Biochemist: The target is a bacterial Fido domain-containing protein: MRYLTLTEVLELYRCIIEQSGGAFGIPNLGTLESALAQPRMTFGGEELYPTIIEKASALGFTLIKNHPFLDGNKRIGHAAMEVFLVLNGFEISAPMEEQEKIILQVASSAIARDEFTEWLRCHIAPNSI

The starting nanobody, numbered sequentially along its chain, is: QVQLVESGGGLVQAGGSLRLACIASGRTSRIRGTAWFRQAPGKEREFVAAIKKYGGSTYYGESVKGRFTISRDNAKNTVYLQMNRLKPEDTAVYFCAATRIPTIVTSLEELYAFWGQGTQVTVSS

Here is the predicted structure of the unmutated complex.
Amino acid sequence: MRYLTLTEVLELYRCIIEQSGGAFGIPNLGTLESALAQPRMTFGGEELYPTIIEKASALGFTLIKNHPFLDGNKRIGHAAMEVFLVLNGFEISAPMEEQEKIILQVASSAIARDEFTEWLRCHIAPNSI
Amino acid sequence: QVQLVESGGGLVQAGGSLRLACIASGRTSRIRGTAWFRQAPGKEREFVAAIKKYGGSTYYGESVKGRFTISRDNAKNTVYLQMNRLKPEDTAVYFCAATRIPTIVTSLEELYAFWGQGTQVTVSS
């Protein structure tokens, strides 16, 4: 299992702000660190998010909802999830417009974590071969 | 599958120019971004430049900014690297690489699923 490090997410964030604009800033480092820990969370010695899909959903959802960055939280949550999946042998199979739509629904609270996870499960493919 | 083939490398005097091409074939619809990396003898591979498949956004390493220009011809599935004002320290094997996602992360070579075999660029003083 390949997890994103804080350094890697900060580099991703820098790239995103440079690529698409916005104010660069991390007003809540603790919130960022908590979001990055989500995919590894355990309860009673068991992983809370045991599958790649659940881990990716937890990472993306938490980044979007908890707003660790000054700007670009939707963009970084989406990108971090994509990067996590690719590094673990998967890609999102939905068109970009549909992906952007679901990210907006997460941000507006129109869908809950479980709904987001199920959407991801239905729109993931191996990037093998 | 995707295959990437580099061309245009060679020997050039300092101050000169070269144009590299990276031609993609196979399932090129899987490509969302293309980058150039380079590796000098005894050094780690370093990011040079990248371009997204759509939107035309470009990114450059600090050591090449202002001297190198990356461009794309989607009709030919080709990405170009125009290298101007070449210096001896630009001597390296240049690799073309492609990612499956639209986000370019310059420090994360693992995102690049497809790699060419490389082309030698030698800049003499």

Structural biologist: All the structures here, and the effects judged from their interfaces, are computed rather than measured.

Biochemist: What does L108G do in the nanobody's CDR3?

Structural biologist: It underperforms the starting design in silico, so the start remains our reference. The binder's Leu108 only grazes target Arg2, Glu8, Val83 and Leu87, and glycine keeps no steady contact. Even that light cover may be useful, or glycine may make the loop too flexible.

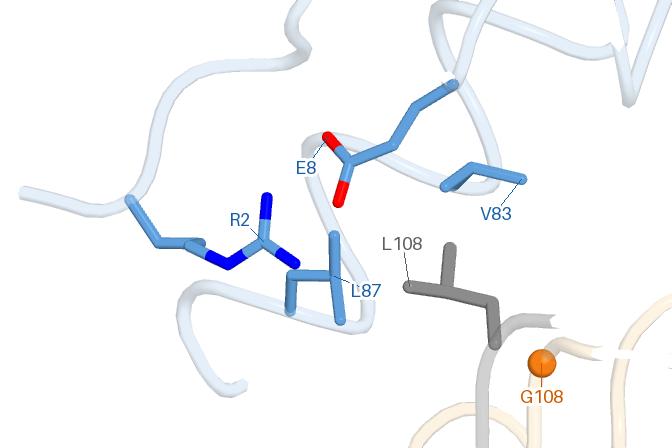
L108G is shown near target Arg2, Glu8, Val83 and Leu87, with the old side chain gray, the new one orange and target residues blue. The close-ups each come from a single predicted structure, whose polar contacts are dashed; the text goes by what most predictions agree on, which may be fewer bonds.

Biochemist: And P102A, in the same loop?

Structural biologist: The predicted effect is positive, and this becomes the reference. The binder's Pro102 rests against target Glu82 and Met96, which alanine hardly reaches. Further along, however, binder Ser107 gains a hydrogen bond and packing with target Glu11, and binder Leu108 settles against target Glu8. Removing proline's backbone constraint may let the loop seat differently.

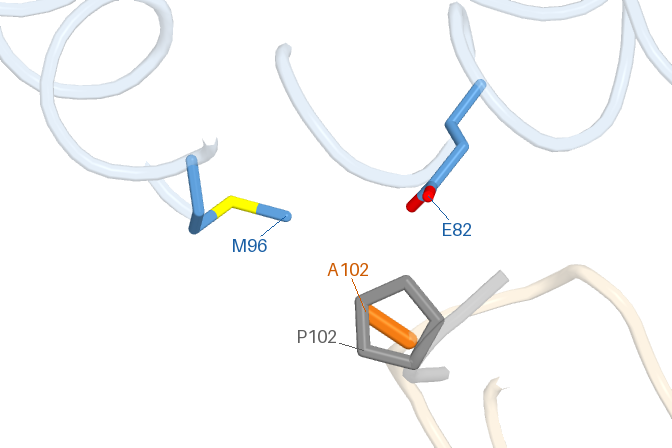
P102A is shown with target Glu82 and Met96.

Biochemist: With Ala102 in place, what about Y59H in CDR2?

Structural biologist: It scores level with the reference and is not kept. Histidine lies against target Gln19 just as tyrosine does, so either ring seems adequate here. Binder Ser107 loses its hydrogen bond to target Glu11, and binder Leu108 its contact with target Glu8, with no evident net cost.

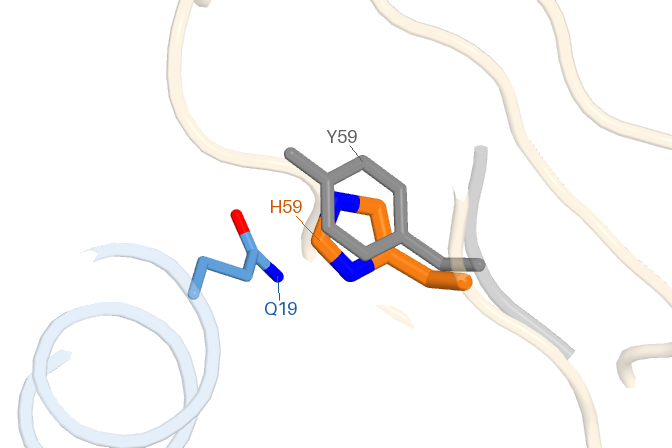
Y59H is shown with target Gln19.

Biochemist: How does T103Y fare in CDR3?

Structural biologist: Computed binding is about unchanged, so threonine stays. The binder's Thr103 touches target Leu12, whereas the larger tyrosine reaches Ile16, Gln19 and Ala79. Binder Arg100 gains a salt bridge to target Glu91, and binder Val105 meets target Cys15, but the same Ser107 and Leu108 contacts disappear. The gains and losses may cancel.

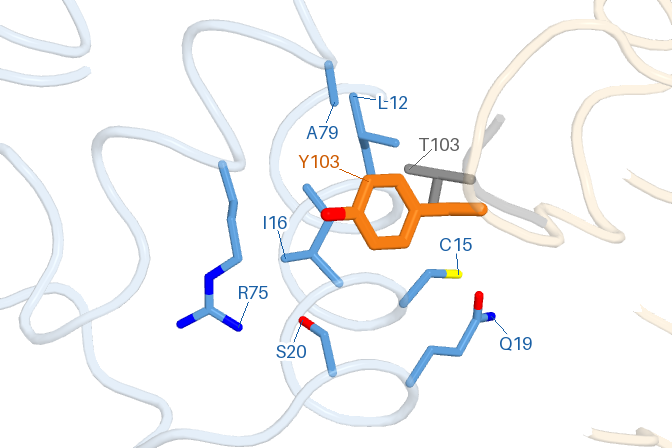
T103Y is shown among target Leu12, Cys15, Ile16, Gln19, Ser20, Arg75 and Ala79.

Biochemist: What happens with L108Y?

Structural biologist: It is predicted to weaken binding, and we keep leucine. In the reference, binder Leu108 leans on target Glu8; tyrosine holds that contact and adds Glu11. The extra contact evidently doesn't pay, perhaps because a bulky ring with a polar tip sits awkwardly beside these acidic side chains.

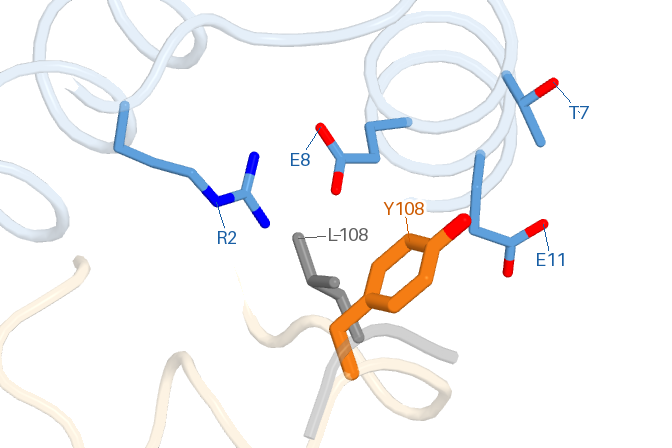
L108Y is shown with target Arg2, Thr7, Glu8 and Glu11.

Biochemist: And L108F?

Structural biologist: That one scores about the same as the reference, which stands. Phenylalanine meets target Glu8 as leucine does, and binder Gln1 picks up a contact with target Ile129. Since the ring is tolerated, tyrosine's hydroxyl looks the likelier cause of its penalty. Taken with glycine, this suggests the position prefers a sizeable nonpolar side chain.

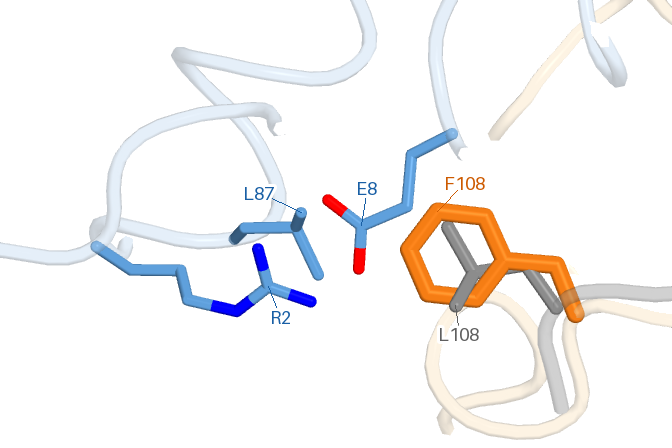
L108F is shown with target Arg2, Glu8 and Leu87.

Biochemist: What does I104L do, also in CDR3?

Structural biologist: The predicted effect is neutral, so isoleucine stays. Both residues hydrogen-bond to target Gln19 through the binder's backbone, an interaction that swapping one isomer for another can preserve. Binder Ser107 loses its packing against target Glu11, apparently at little cost.

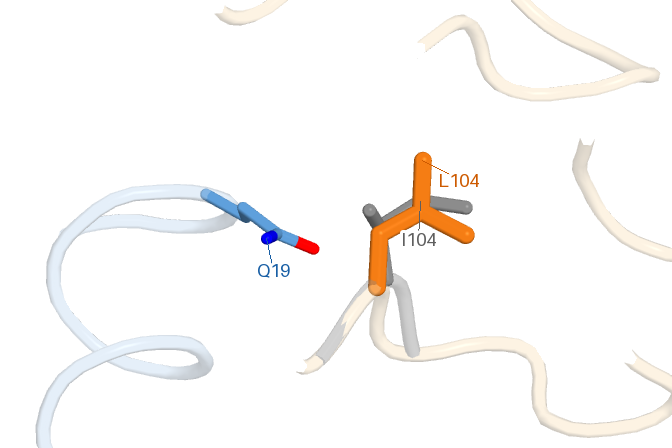
I104L is shown with target Gln19.

Biochemist: How about S107G?

Structural biologist: It neither outperforms nor underperforms in silico, and the reference holds. The binder's Ser107 hydrogen-bonds to target Glu11 and nestles against it. Glycine gives up the packing but makes a hydrogen bond to Glu11 through its backbone, so the serine hydroxyl appears dispensable.

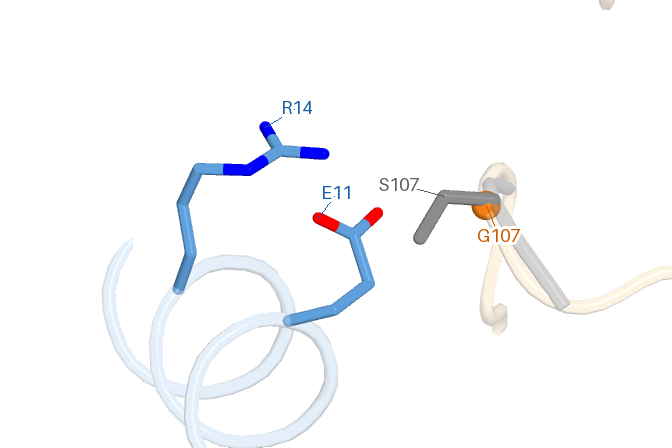
S107G is shown with target Glu11 and Arg14.

Biochemist: What comes of I101V, earlier in CDR3?

Structural biologist: Computed binding goes up, and Val101 joins Ala102 in the new reference. Isoleucine and valine both sit against target Glu82, Val83 and Val86, on one helix, so the contacts don't explain the gain. Valine keeps the branch close to the backbone with one carbon fewer, and may simply fit this largely nonpolar patch more comfortably.

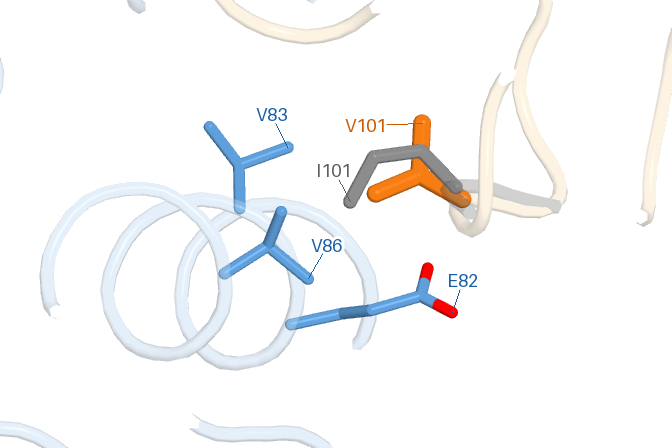
I101V is shown with target Glu82, Val83 and Val86.

Biochemist: And the same substitution at another position, I104V?

Structural biologist: This design scores below the reference and is dropped. The binder's backbone hydrogen bond to target Gln19 survives, so that contact cannot account for the result. Because leucine is tolerated here and valine is not, I infer that the position needs the larger hydrophobic volume.

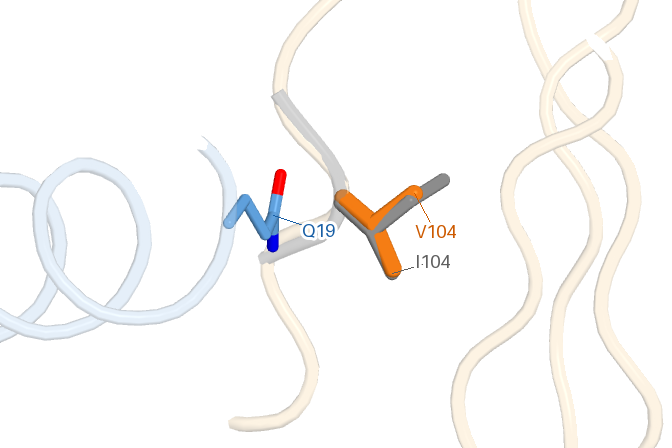
I104V is shown with target Gln19.

Biochemist: What about A113K, toward the end of CDR3?

Structural biologist: The predicted effect is negative, so alanine stays. The binder's Ala113 has no lasting contact with the target. Lysine lies against target Val86 and hydrogen-bonds to its backbone, while binder Gln1 and Arg100 gain contacts with target Ile129 and Glu91, respectively. Those additions don't explain a loss, though confining a flexible, charged side chain could cost more than it returns.

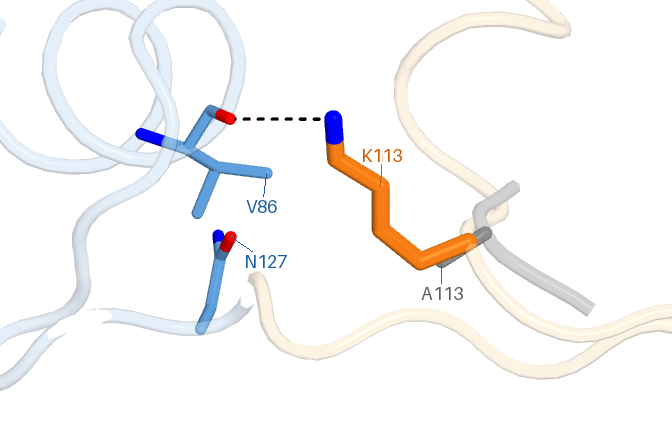
A113K is shown with target Val86 and Asn127.

Biochemist: What does V101L give?

Structural biologist: It underperforms in silico, and Val101 is retained. Leucine touches the same target residues, Glu82, Val83 and Val86. With valine ahead of both isoleucine and leucine, the simplest reading is that this spot suits a compact hydrophobic side chain.

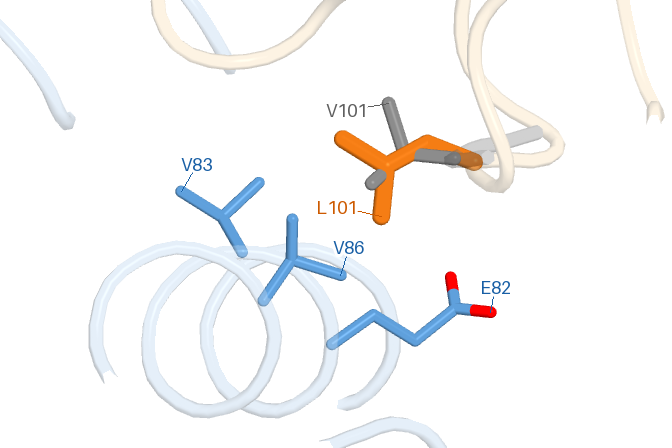
V101L is shown with target Glu82, Val83 and Val86.

Biochemist: How does L111A do, also in CDR3?

Structural biologist: Computed binding goes down, leaving the reference as it is. The binder's Leu111 covers target Val83 and Leu87, whereas alanine only brushes Leu87. A methyl group is probably too short to bury that hydrophobic stretch of helix.

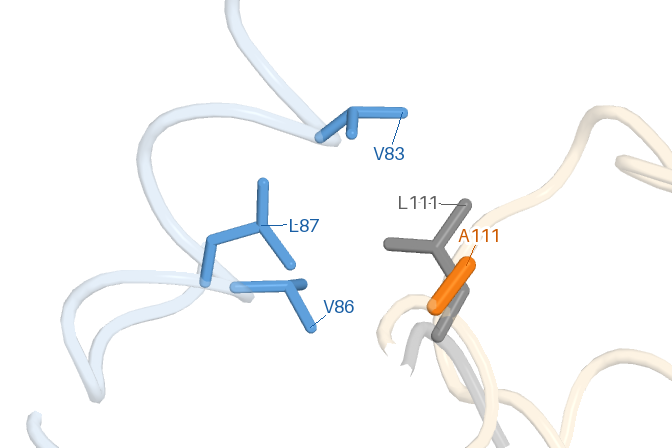
L111A is shown with target Val83, Val86 and Leu87.

Biochemist: And R32T, over in CDR1?

Structural biologist: It makes no real difference to predicted binding and is not carried forward. The binder's Arg32 forms a salt bridge with target Glu82, and threonine has no steady contact at all. The bridge seems to add little, as often happens when charged groups give up favorable interactions with water in order to pair.

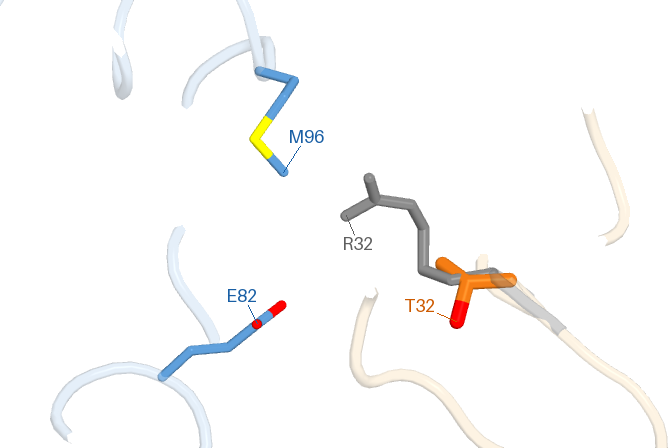
R32T is shown with target Glu82 and Met96.

Biochemist: What is the result for S107P?

Structural biologist: It is predicted to strengthen binding and becomes the reference, with Val101 and Ala102 retained. By this stage binder Ser107 only skims target Glu11, while proline presses against it, and the nanobody's pose shifts. Binder Tyr59 gains contacts with target Cys15 and Glu18, and framework Lys65 forms a salt bridge with that glutamate.

In exchange, binder Arg30 loses its packing with target Glu91, binder Arg100 its hydrogen bond to the backbone of target Asn127, and binder Thr103 its contact with target Leu12. Proline may stiffen the loop in a favorable shape, but with so much moving, no single contact can take the credit.

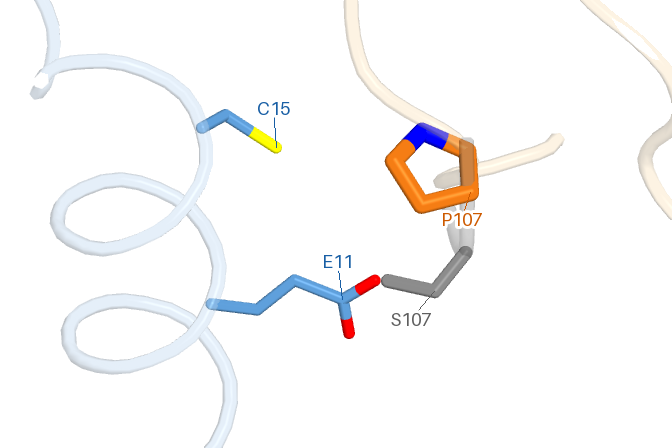
S107P is shown with target Glu11 and Cys15.

Biochemist: In that pose, what does I104R do?

Structural biologist: It scores below the reference, so isoleucine remains. The binder's Ile104 now lies against target Cys15 and Ile16. Arginine contacts target Ile16 and Gln19 and hydrogen-bonds to Ser20, but brings its positive charge near target Arg75. Binder Val101, Thr103 and Thr106 also lose contact with target Val83, Met96 and Leu12, respectively. Repulsion and disturbed packing are plausible causes, consistent with a preference for a leucine-sized hydrophobic residue.

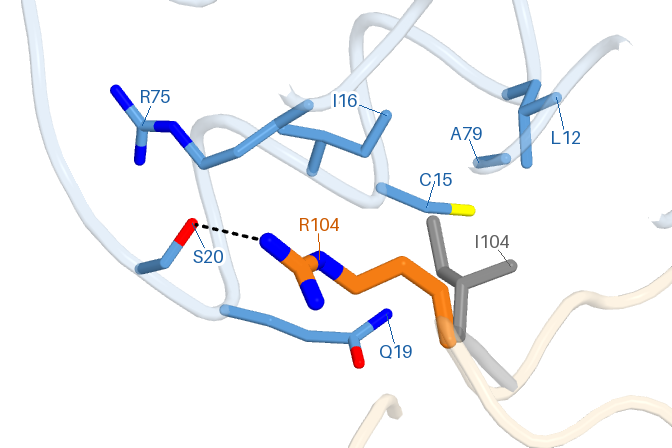
I104R is shown among target Leu12, Cys15, Ile16, Gln19, Ser20, Arg75 and Ala79.

Biochemist: And T58P in CDR2?

Structural biologist: Computed binding holds roughly steady, and the substitution is not kept. The binder's Thr58 has only a faint contact with target Gln19, and proline has no persistent one. Binder Ile104 gains target Leu12 while binder Val101 loses target Val83, which may be an even trade.

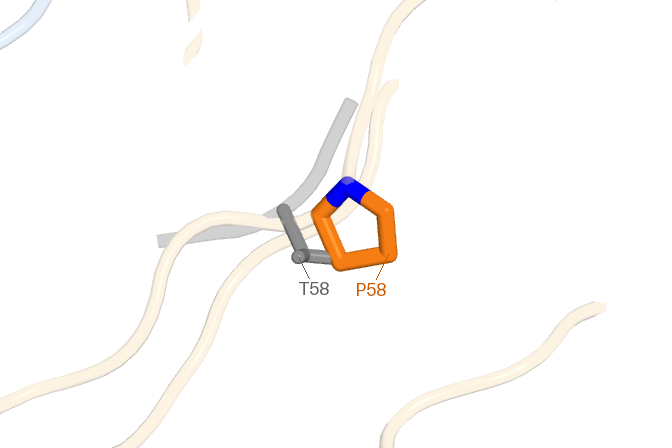
T58P is shown with no target residue close enough to be drawn.

Biochemist: Which design comes out best overall?

Structural biologist: The one carrying I101V+P102A+S107P. It scores far above the start, and its interface is predicted with confidence. Its sequence is: QVQLVESGGGLVQAGGSLRLACIASGRTSRIRGTAWFRQAPGKEREFVAAIKKYGGSTYYGESVKGRFTISRDNAKNTVYLQMNRLKPEDTAVYFCAATRVATIVTPLEELYAFWGQGTQVTVSS

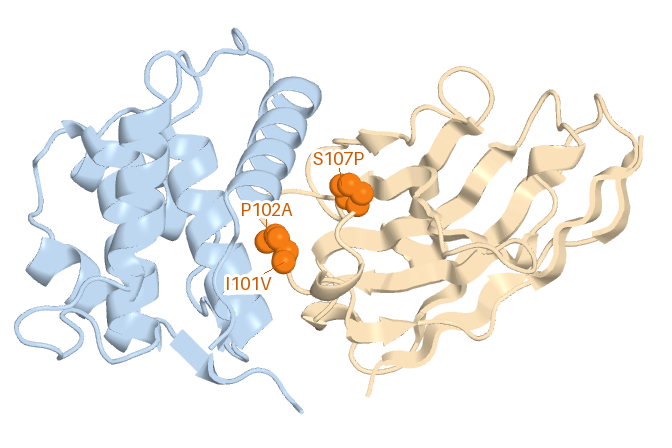
The whole final complex is shown with the target pale blue, the binder pale orange and the side chains that differ from the start as orange spheres.

Biochemist: So what does this target want from a binder?

Structural biologist: The predictions favor a CDR3 that lays well-sized nonpolar side chains against the target's helices. On the binder, that means a compact valine at 101 against target Glu82, Val83 and Val86; isoleucine at 104 against target Cys15 and Ile16, with leucine tolerated in the earlier pose; and leucine at 111 over target Val83 and Leu87. Position 108 takes leucine or phenylalanine. Loop shape seems to matter too, with alanine preferred to proline at 102 and proline preferred to serine at 107, beside target Glu11.

Polar contacts complete the modelled interface. Binder Ala102 and Thr103 hydrogen-bond to target Glu82, and the backbone of binder Val105 to target Gln19, which binder Tyr59 also touches. Salt bridges join binder Arg30 and Arg100 to target Glu91, binder Lys65 to target Glu18, and binder Glu110 to target Arg2. Their individual worth is untested, and the neutral result at binder Arg32 cautions against assuming every bridge helps.

The predictions argue against shrinking binder positions 104, 108 or 111, enlarging 101, or placing tyrosine at 108, lysine at 113, or arginine at 104 near target Arg75. They favor side chains that fit their patch over ones that merely reach more of the target.